# Fitting a nanobody to a DUF3805 protein

How can one binder satisfy both charged and oily surfaces? The site on this DUF3805 domain-containing protein from an Acidobacteriota bacterium sets acidic side chains, which are costly to strip of water, near aromatic and aliphatic ones, which favor burial.

Target sequence: MPVLTDPMGWFTVEVPDGWNRHTEDCVTTLRSPRGIGLLYLSAARHSRGRQDSFGGADFLSRFLRSLGLEVEESEIALTPGLGCRIYTYARRTESAHWTFWSVTDDETALLMSYACSLAELGRESEEVEGIVRSARLYHSAPLH

Starting nanobody: EVQLVESGGGLVQAGGSLRLSCVASGIGSGLRYAAWYRQPPGNERDWVATIYDDFTNYADSVKGRFTVSRDNAKNTLYLQMNSLEPEDTATYYCWDADRNIWGQGTLVTVSS

A model of the two together, with the target as the first chain:
């Protein structure tokens, strides 16, 4: 599968053949050729908050609460990634299914969000989950 | 080149309303993750409201009075401010969180 490299060099992901990818500034958008949903990727290095930013589920839960979501840590799933930890939270709105991930280590966080219509839930979940699990984080690239 | 320009500030009496706009130029993908901040005279910049696609959130001091919204076709972020109080007097800034860029600000003065 083709490798997508973040312009800042903070992460890479493997993207299935034929997926559209568009990067503008620090935001990458991925969409399958079928046009089912949108996967957004952005990375941050929140160096000030290492003690309280990248441990456990705290980083993702703080992000979700900043969006006005009442999230309990038990609702956030943890799976291992490639030298990193993957935290996952899913929810449904009136119009869409959302899944949020943070892929984190001690120094870098990659935030990903995926949304699709309620009617299309599950149609590409294996491919999206494959992209997320392929994520690798890099520490030495300059910020910005 | 990406720029954010706020407008709509001015002088208003307490209890009044204003609508602020933040127009983004040089952006192809729109304002997905953005926020309003305000800086009262002589004070630090305070968070006011956030929008992230379908999600919105507000500081406790403005809940029920302020509404953030977005028009992606125009790359514009709005802040509707109702029931204004003298404590709302500040320079209001738009922030694009994805790109980490700020506008120049627009001054709101609420007189008693």
């Amino acid at each position: 599968m083709p490798v997508l490299t973040d312009p800042m060099g903070w992460f890479t992901v493997e993207v299935p053949d034929g997926w559209n990818r568009h990067t503008e500034d620090c935001v990458t958008t991925l969409r399958s050729p079928r046009g089912i949903g949108l996967l957004y990727l952005s990375a941050a290095r929140h160096s000030r908050g290492r003690q309280d930013s990248f441990g456990g589920a705290d980083f993702l839960s703080r992000f979700l609460r900043s969006l006005g979501l009442e999230v309990e840590e038990s609702e956030i799933a943890l799976t291992p990634g490639l030298g990193c930890r993957i935290y996952t939270y899913a929810r449904r709105t009136e119009s869409a299914h959302w899944t949020f991930w943070s892929v984190t280590d001690d120094e870098t966080a990659l935030l990903m969000s995926y949304a699709c219509s309620l009617a299309e839930l599950g149609r590409e979940s294996e491919e999206v989950e494959g992209i997320v699990r392929s994520a690798r984080l890099y520490h030495s690239a300059p910020l910005h | 080149e990406v720029q954010l320009v706020e407008s709509g500030g001015g002088l208003v009496q307490a209890g009044g309303s204003l609508r602020l706009s933040c127009v983004a130029s040089g952006i192809g993908s729109g304002l997905r993750y953005a926020a309003w901040y305000r800086q009262p005279p002589g004070n630090e910049r305070d968070w006011v409201a956030t929008i992230y696609d379908d999600f919105t959130n507000y500081a406790d001091s403005v809940k029920g009075r302020f509404t953030v919204s977005r028009d992606n076709a125009k790359n514009t972020l709005y802040l509707q401010m109702n029931s204004l109080e003298p404590e709302d007097t500040a320079t209001y800034y738009c922030w694009d969180a994805d790109r980490n860029i700020w506008g120049q600000g627009t001054l709101v003065t609420v007189s008693s």

All structures and outcomes here come from computation, with none measured by experiment. Numbering runs sequentially along each chain and follows no antibody scheme. Every mutation is in the nanobody, and each trial modifies and is compared with the incumbent, the best design so far.

## Trial 1: Asp53Leu, Asp54Thr

In the binding loop CDR2, Asp53 rests on target Trp98, while Asp54 grazes target Ser95 and Trp98. What happens when both charges go?

Prediction: Predicted affinity is higher, and this variant becomes the incumbent. Leu53 packs against target Tyr40 as well as Trp98, and Thr54 only brushes Trp98. Uncharged side chains probably suit this aromatic surface, though the mutations' contributions cannot be separated.

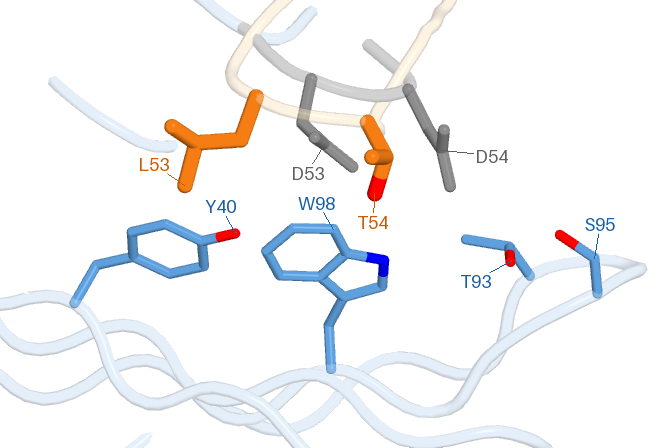
Asp53Leu and Asp54Thr near target Tyr40 and Trp98, with old side chains gray, new ones orange and target residues blue. In every panel, a dashed line is a polar contact in that particular model; a bond that most other predictions lack is treated as absent in the text.

## Trial 2: Gly28His, Tyr58Ala

Gly28 in CDR1 skims target Glu24 and Asp25, and Tyr58 in CDR2 has no lasting contact. Do such peripheral positions matter?

Prediction: The variant ranks better, and both mutations are kept. His28 still only skims the acids and Ala58 makes no steady contact, so the contacts leave the gain unexplained.

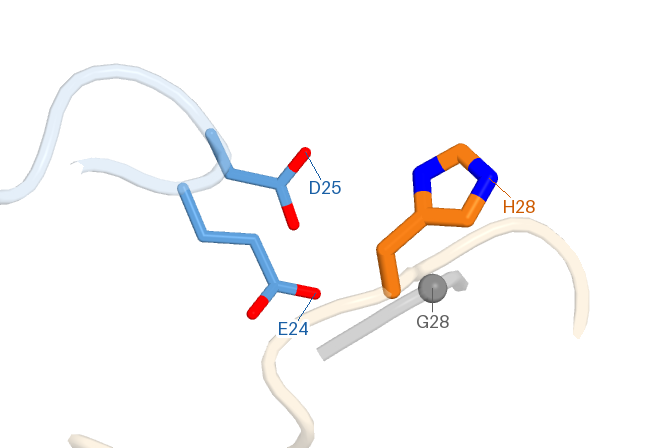
Gly28His beside target Glu24 and Asp25.

## Trial 3: Gly30Lys, Tyr33Asn

In CDR1, Gly30 has no regular partner, while Tyr33 lies against target Phe63 and hydrogen-bonds to Ser66. What comes of adding a positive charge and removing a ring?

Prediction: A large predicted loss follows, and the incumbent stays. Lys30 forms a salt bridge with target Glu24 and a backbone hydrogen bond to Asp25, and Asn33 bonds to target Tyr40. These may not repay the loss of Tyr33's contacts and of the hydrogen bonds from binder Ser29 to Asp25.

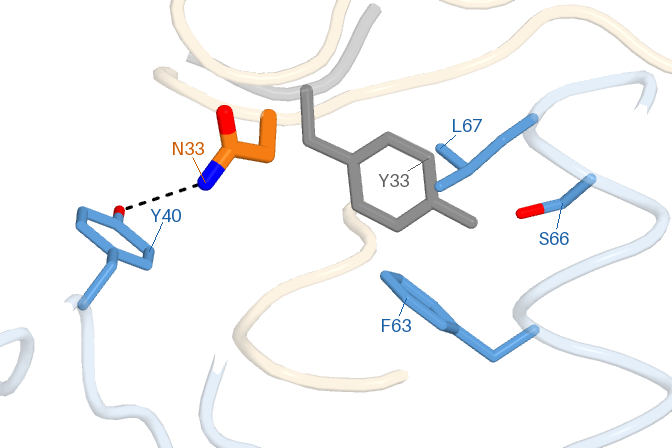
Tyr33Asn among target Tyr40, Phe63 and Ser66.

## Trial 4: Ser29Gly, Tyr52Trp

Ser29 hydrogen-bonds to target Glu24 and Asp25. Tyr52 in CDR2 nestles among target Phe63, Leu67, Trp98 and Phe100, bonding to Ser113. How do a smaller residue at 29 and a larger ring at 52 fare?

Prediction: Predicted affinity is far lower, and no reliable binding arrangement emerges. Tryptophan lacks tyrosine's hydroxyl and may fit the pocket poorly, though losing the serine could also contribute.

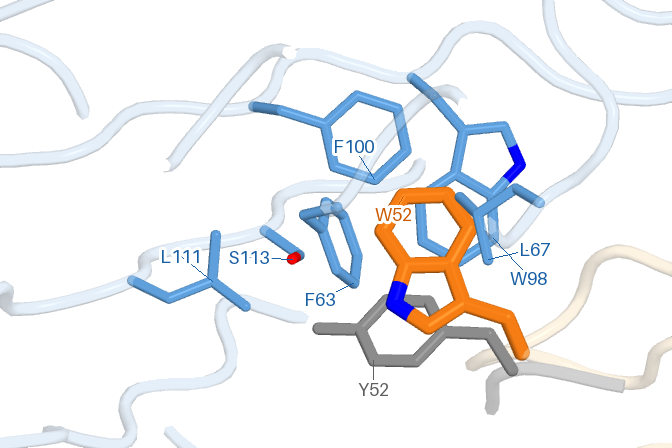
Tyr52Trp, overlaid on the earlier pose, near target Phe63, Trp98 and Ser113.

## Trial 5: Tyr33Met, Asn57Glu

Tyr33 contacts target Phe63 and Ser66, and Asn57 in CDR2 hydrogen-bonds to the target backbone at Leu67 and Gly68. Can methionine and glutamate take over?

Prediction: The modelled interaction gets much weaker, leaving the nanobody's placement uncertain. Unlike asparagine, charged glutamate cannot donate a side-chain hydrogen bond, which is one possible cause.

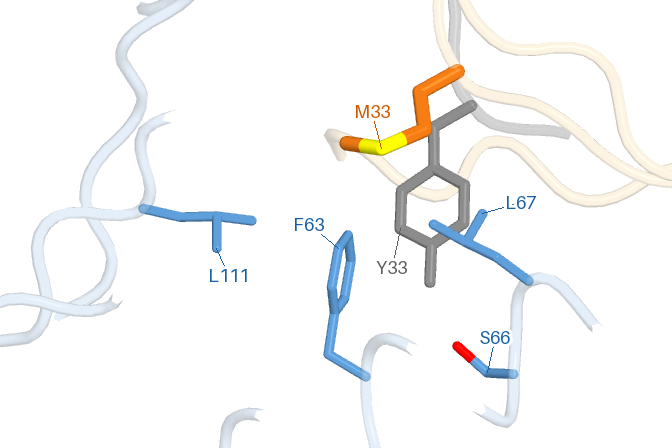
Tyr33Met near target Phe63, Ser66 and Leu67.

## Trial 6: Ser29His, Tyr52Trp, Thr54His, Asn57Asp

Ser29 meets the target's acids, Tyr52 fills its aromatic pocket, Thr54 brushes its Trp98 and Asn57 bonds to its backbone. What do three new rings and an acid do?

Prediction: This variant ranks far worse and cannot be docked with confidence. Altering the hydrogen-bonding groups at 29, 52 and 57 together plausibly loosens several anchors.

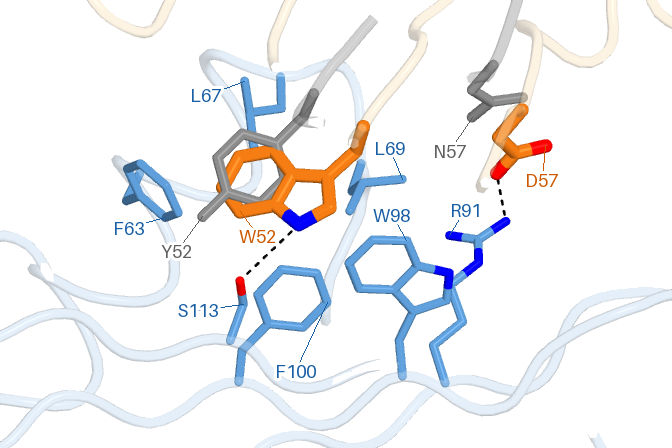
Tyr52Trp and Asn57Asp near target Leu67, Trp98 and Ser113.

## Trial 7: Tyr33Gln, Thr50Ile, Tyr52Val, Phe55Val

Tyr33 and Tyr52 both touch target Phe63. In CDR2, Thr50 bonds to the backbone of target Ser66, and Phe55 covers target Leu67, Leu69, Thr93 and Trp98. Can glutamine and branched aliphatic residues do these jobs?

Prediction: Predicted affinity decreases sharply, with no dependable model of the complex. Valines probably fill too little space, and isoleucine lacks threonine's hydroxyl.

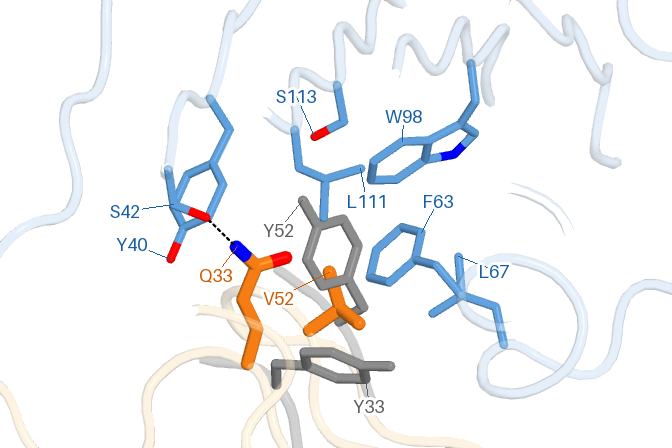
Tyr52Val and Tyr33Gln near target Tyr40, Phe63 and Leu67.

## Trial 8: His28Gln, Phe55Leu

His28 lightly touches target Glu24 and Asp25, while Phe55 spans the target patch from Leu67 to Trp98. Are glutamine and leucine equivalent replacements?

Prediction: Predicted affinity is lower, so neither is kept. Gln28 behaves much like histidine, but Leu55 retains only target Trp98, losing Leu67, Leu69 and Thr93. The broad ring seems to supply reach that leucine lacks.

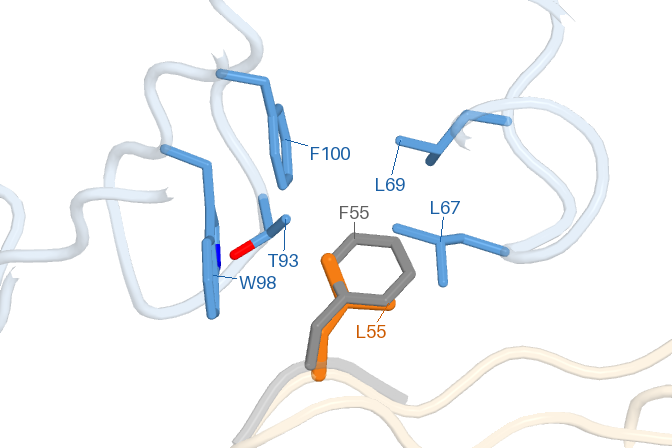
Phe55Leu among target Leu67, Leu69, Thr93 and Trp98.

## Trial 9: Arg32Gly, Tyr33Asn, Leu53Phe, Asn57Leu

Arg32 in CDR1 leans on target Val27, Tyr33 on Phe63, and Leu53 on Tyr40 and Trp98, while Asn57 bonds to the target backbone. What if CDR1 shrinks and CDR2 grows oilier?

Prediction: The result is a large predicted loss without a trustworthy pose. Removing arginine's side chain and the amide at 57 may both hurt, but neither is tested alone.

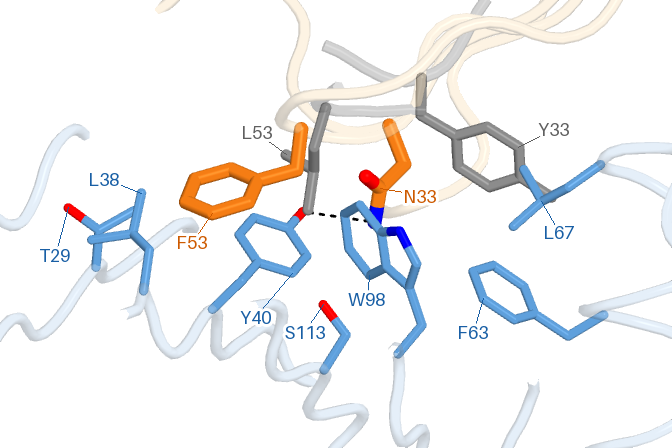
Leu53Phe and Tyr33Asn near target Tyr40, Phe63 and Trp98.

## Trial 10: His28Lys, Ser29His, Arg32Ile, Tyr52Trp

His28 and Ser29 face target Glu24 and Asp25, Arg32 touches target Val27, and Tyr52 bonds to target Ser113. How does moving the positive charge combine with a larger ring?

Prediction: The modelled interaction gets far weaker, and its geometry is unresolved. Trp52 recurs in three such losses, which casts suspicion on it without isolating it.

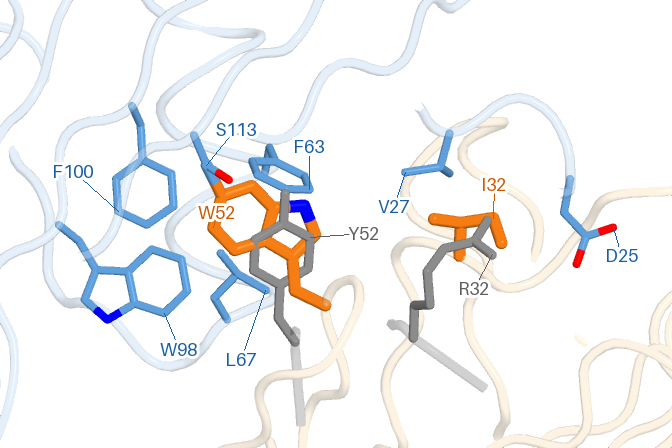
Tyr52Trp and Arg32Ile near target Val27, Phe63 and Trp98.

## Trial 11: Arg32Gly, Tyr52Ser

Arg32 rests against target Val27, and Tyr52 offers the pocket both a ring and a hydroxyl. Will glycine and serine serve?

Prediction: Predicted affinity is much lower, with no convincing placement. Serine's hydroxyl probably falls short of target Ser113, and both mutations remove packing surface.

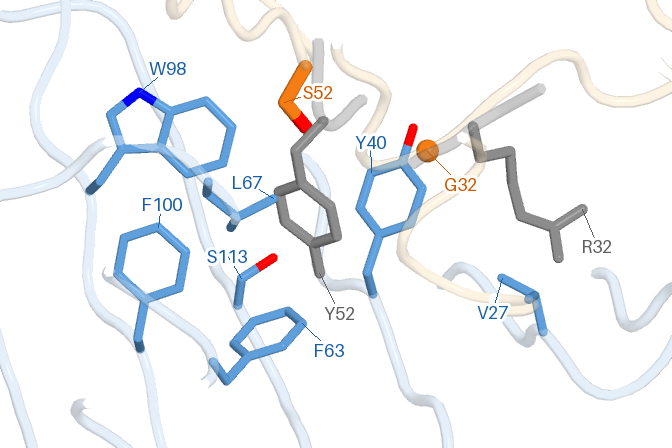
Tyr52Ser and Arg32Gly near target Val27, Phe63 and Ser113.

## Trial 12: His28Gly, Leu53Gly

His28 grazes the target's acids, and Leu53 lies on target Tyr40 and Trp98. What are these side chains worth?

Prediction: The variant ranks worse. Gly53 loses Trp98 and scarcely reaches Tyr40, suggesting that leucine's packing matters. The return to Gly28 may contribute too, although its faint contacts are unchanged.

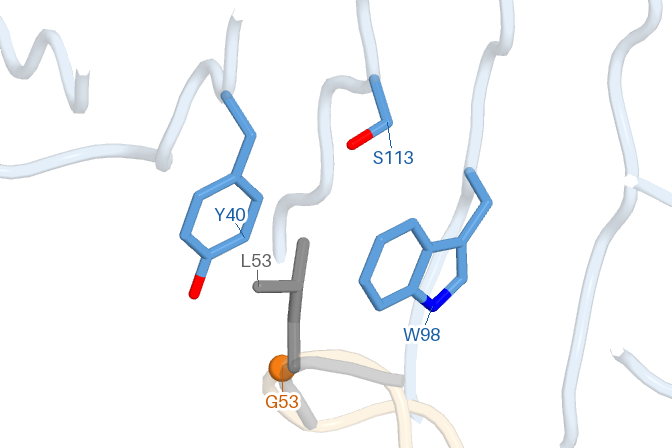
Leu53Gly beside target Tyr40 and Trp98.

## Trial 13: Ile27Phe, Tyr52Ser

Ile27 in CDR1 has no stable contact, whereas Tyr52 is surrounded by target Phe63, Leu67, Trp98 and Phe100. What if one position gains a ring as the other loses one?

Prediction: Predicted affinity decreases steeply, and no pose is well supported. With Arg32 intact this time, the emptied pocket is the likelier cause.

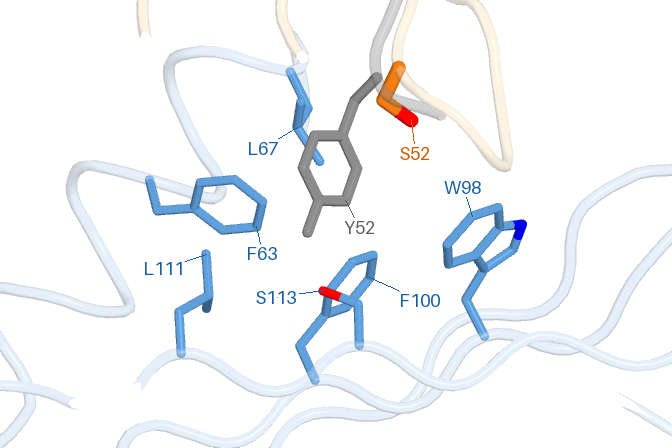
Tyr52Ser, overlaid on the earlier pose, near target Phe63, Trp98 and Ser113.

## Trial 14: Thr50Arg, Thr54Asp

Thr50 bonds to the backbone of target Ser66 and packs against Leu67, while Thr54 brushes target Trp98. What happens when both become charged?

Prediction: There is a large predicted loss, and the binding mode is undefined. Arginine may crowd a snug position, while Asp54 returns an acid to an aromatic edge.

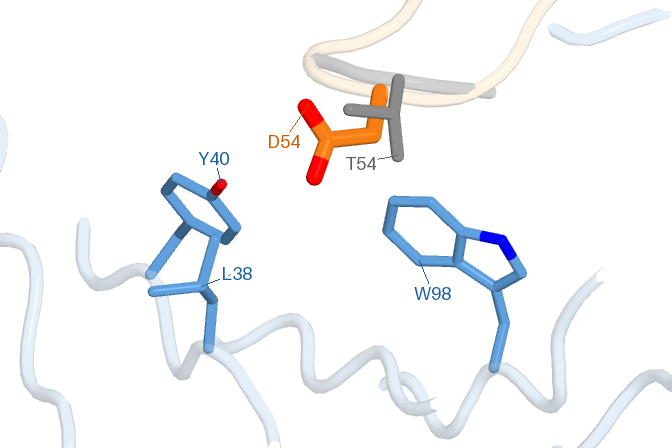
Thr54Asp, overlaid on the earlier pose, near target Tyr40 and Trp98.

## Trial 15: Gly30Lys, Tyr33Asn, Thr56Ile, Asn100Glu

Tyr33 touches target Phe63 and Ser66. Gly30, Thr56 in CDR2 and Asn100 in CDR3 make no steady contacts. How does the pair from trial 3 behave in new company?

Prediction: Predicted affinity increases greatly, and all four mutations enter the incumbent. Lys30 makes a backbone hydrogen bond to target Asp25, Asn33 bonds to target Tyr40, and Glu100 packs against target Phe59. Ile56 has no steady partner. Binder Trp47, in the framework, gains a hold on target Ser66, and Tyr52 adds target Tyr40.

Only Thr56Ile and Asn100Glu distinguish this variant from trial 3, so one or both reverse that result, perhaps by reseating the nanobody. Whether Lys30 and Asn33 themselves help remains open.

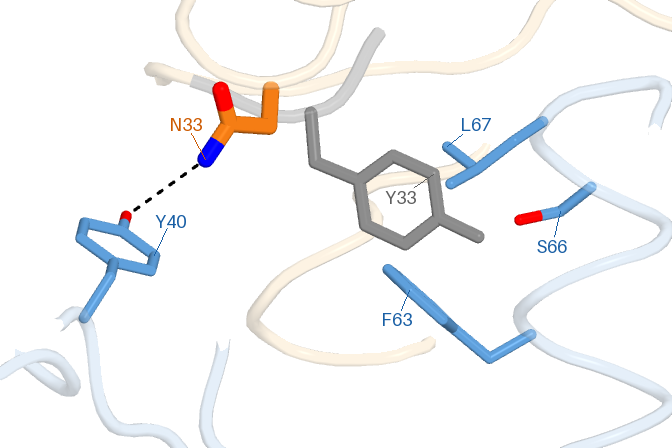
Tyr33Asn near target Tyr40, Phe63 and Ser66.

## Trial 16: Arg32Asp, Asn33Ala

Arg32 now forms salt bridges with target Glu24 and Asp25 and packs on Val27, while Asn33 bonds to target Tyr40. What follows from reversing the charge and trimming the amide?

Prediction: The modelled interaction gets much weaker, and the incumbent stands. Asp32 touches target Val27 and bonds to Tyr40, and Ala33 meets target Phe63, but the salt bridges vanish. An acid probably sits poorly near this acidic stretch.

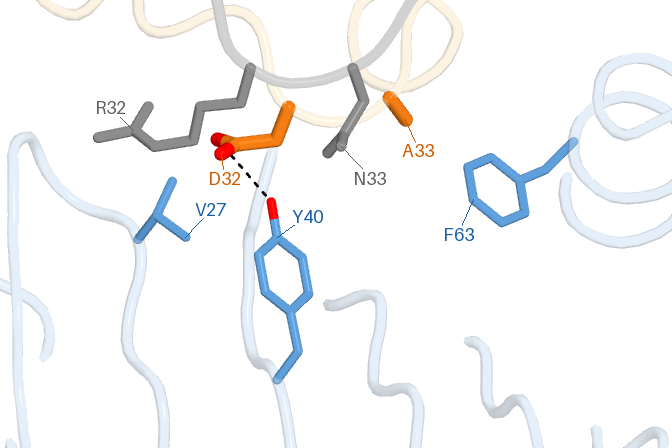
Arg32Asp and Asn33Ala near target Val27, Tyr40 and Phe63, with the old binder overlaid on the new pose.

## What this target asks of a binder

The best design overall comes from trial 15 and also carries the mutations of trials 1 and 2. Its predicted affinity is far higher than at the start, and its interface is modelled with confidence.

Final nanobody: EVQLVESGGGLVQAGGSLRLSCVASGIHSKLRNAAWYRQPPGNERDWVATIYLTFINAADSVKGRFTVSRDNAKNTLYLQMNSLEPEDTATYYCWDADREIWGQGTLVTVSS

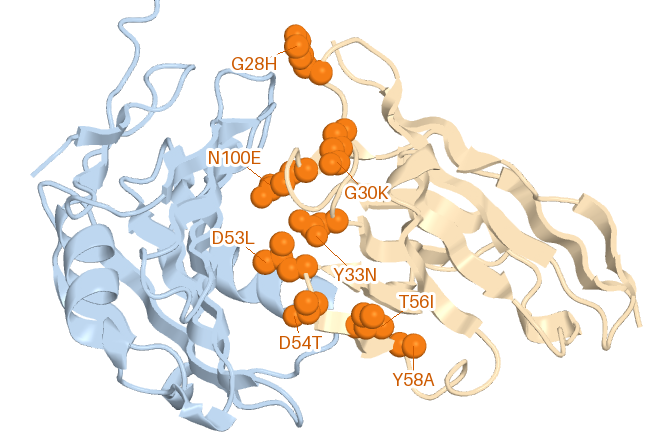
The final complex, with the target pale blue, the binder pale orange and side chains that differ from the start as orange spheres.

The predictions favor a hydrophobic core in CDR2: tyrosine at 52 to fill the pocket and bond to target Ser113, leucine at 53 against target Tyr40 and Trp98, and a broad ring at 55 over target Leu67 and Leu69. Around it, binder Trp47, Thr50 and Asn57 offer hydrogen bonds to the target backbone at Ser66 and Leu67, while binder Asn33 and Asp98 bond to target Tyr40. Binder Arg32 and Arg99 supply positive charge for the target's acidic stretch, and binder Glu100, best kept together with Ile56, reaches target Phe59.

The models disfavor variants that replace Tyr52, shrink 53 or 55, lose Arg32, or put charged or oily residues at 50 or 57. Because every trial combines mutations, these preferences are inferences, and a change that accompanies a predicted loss in one setting can belong to a gain in another.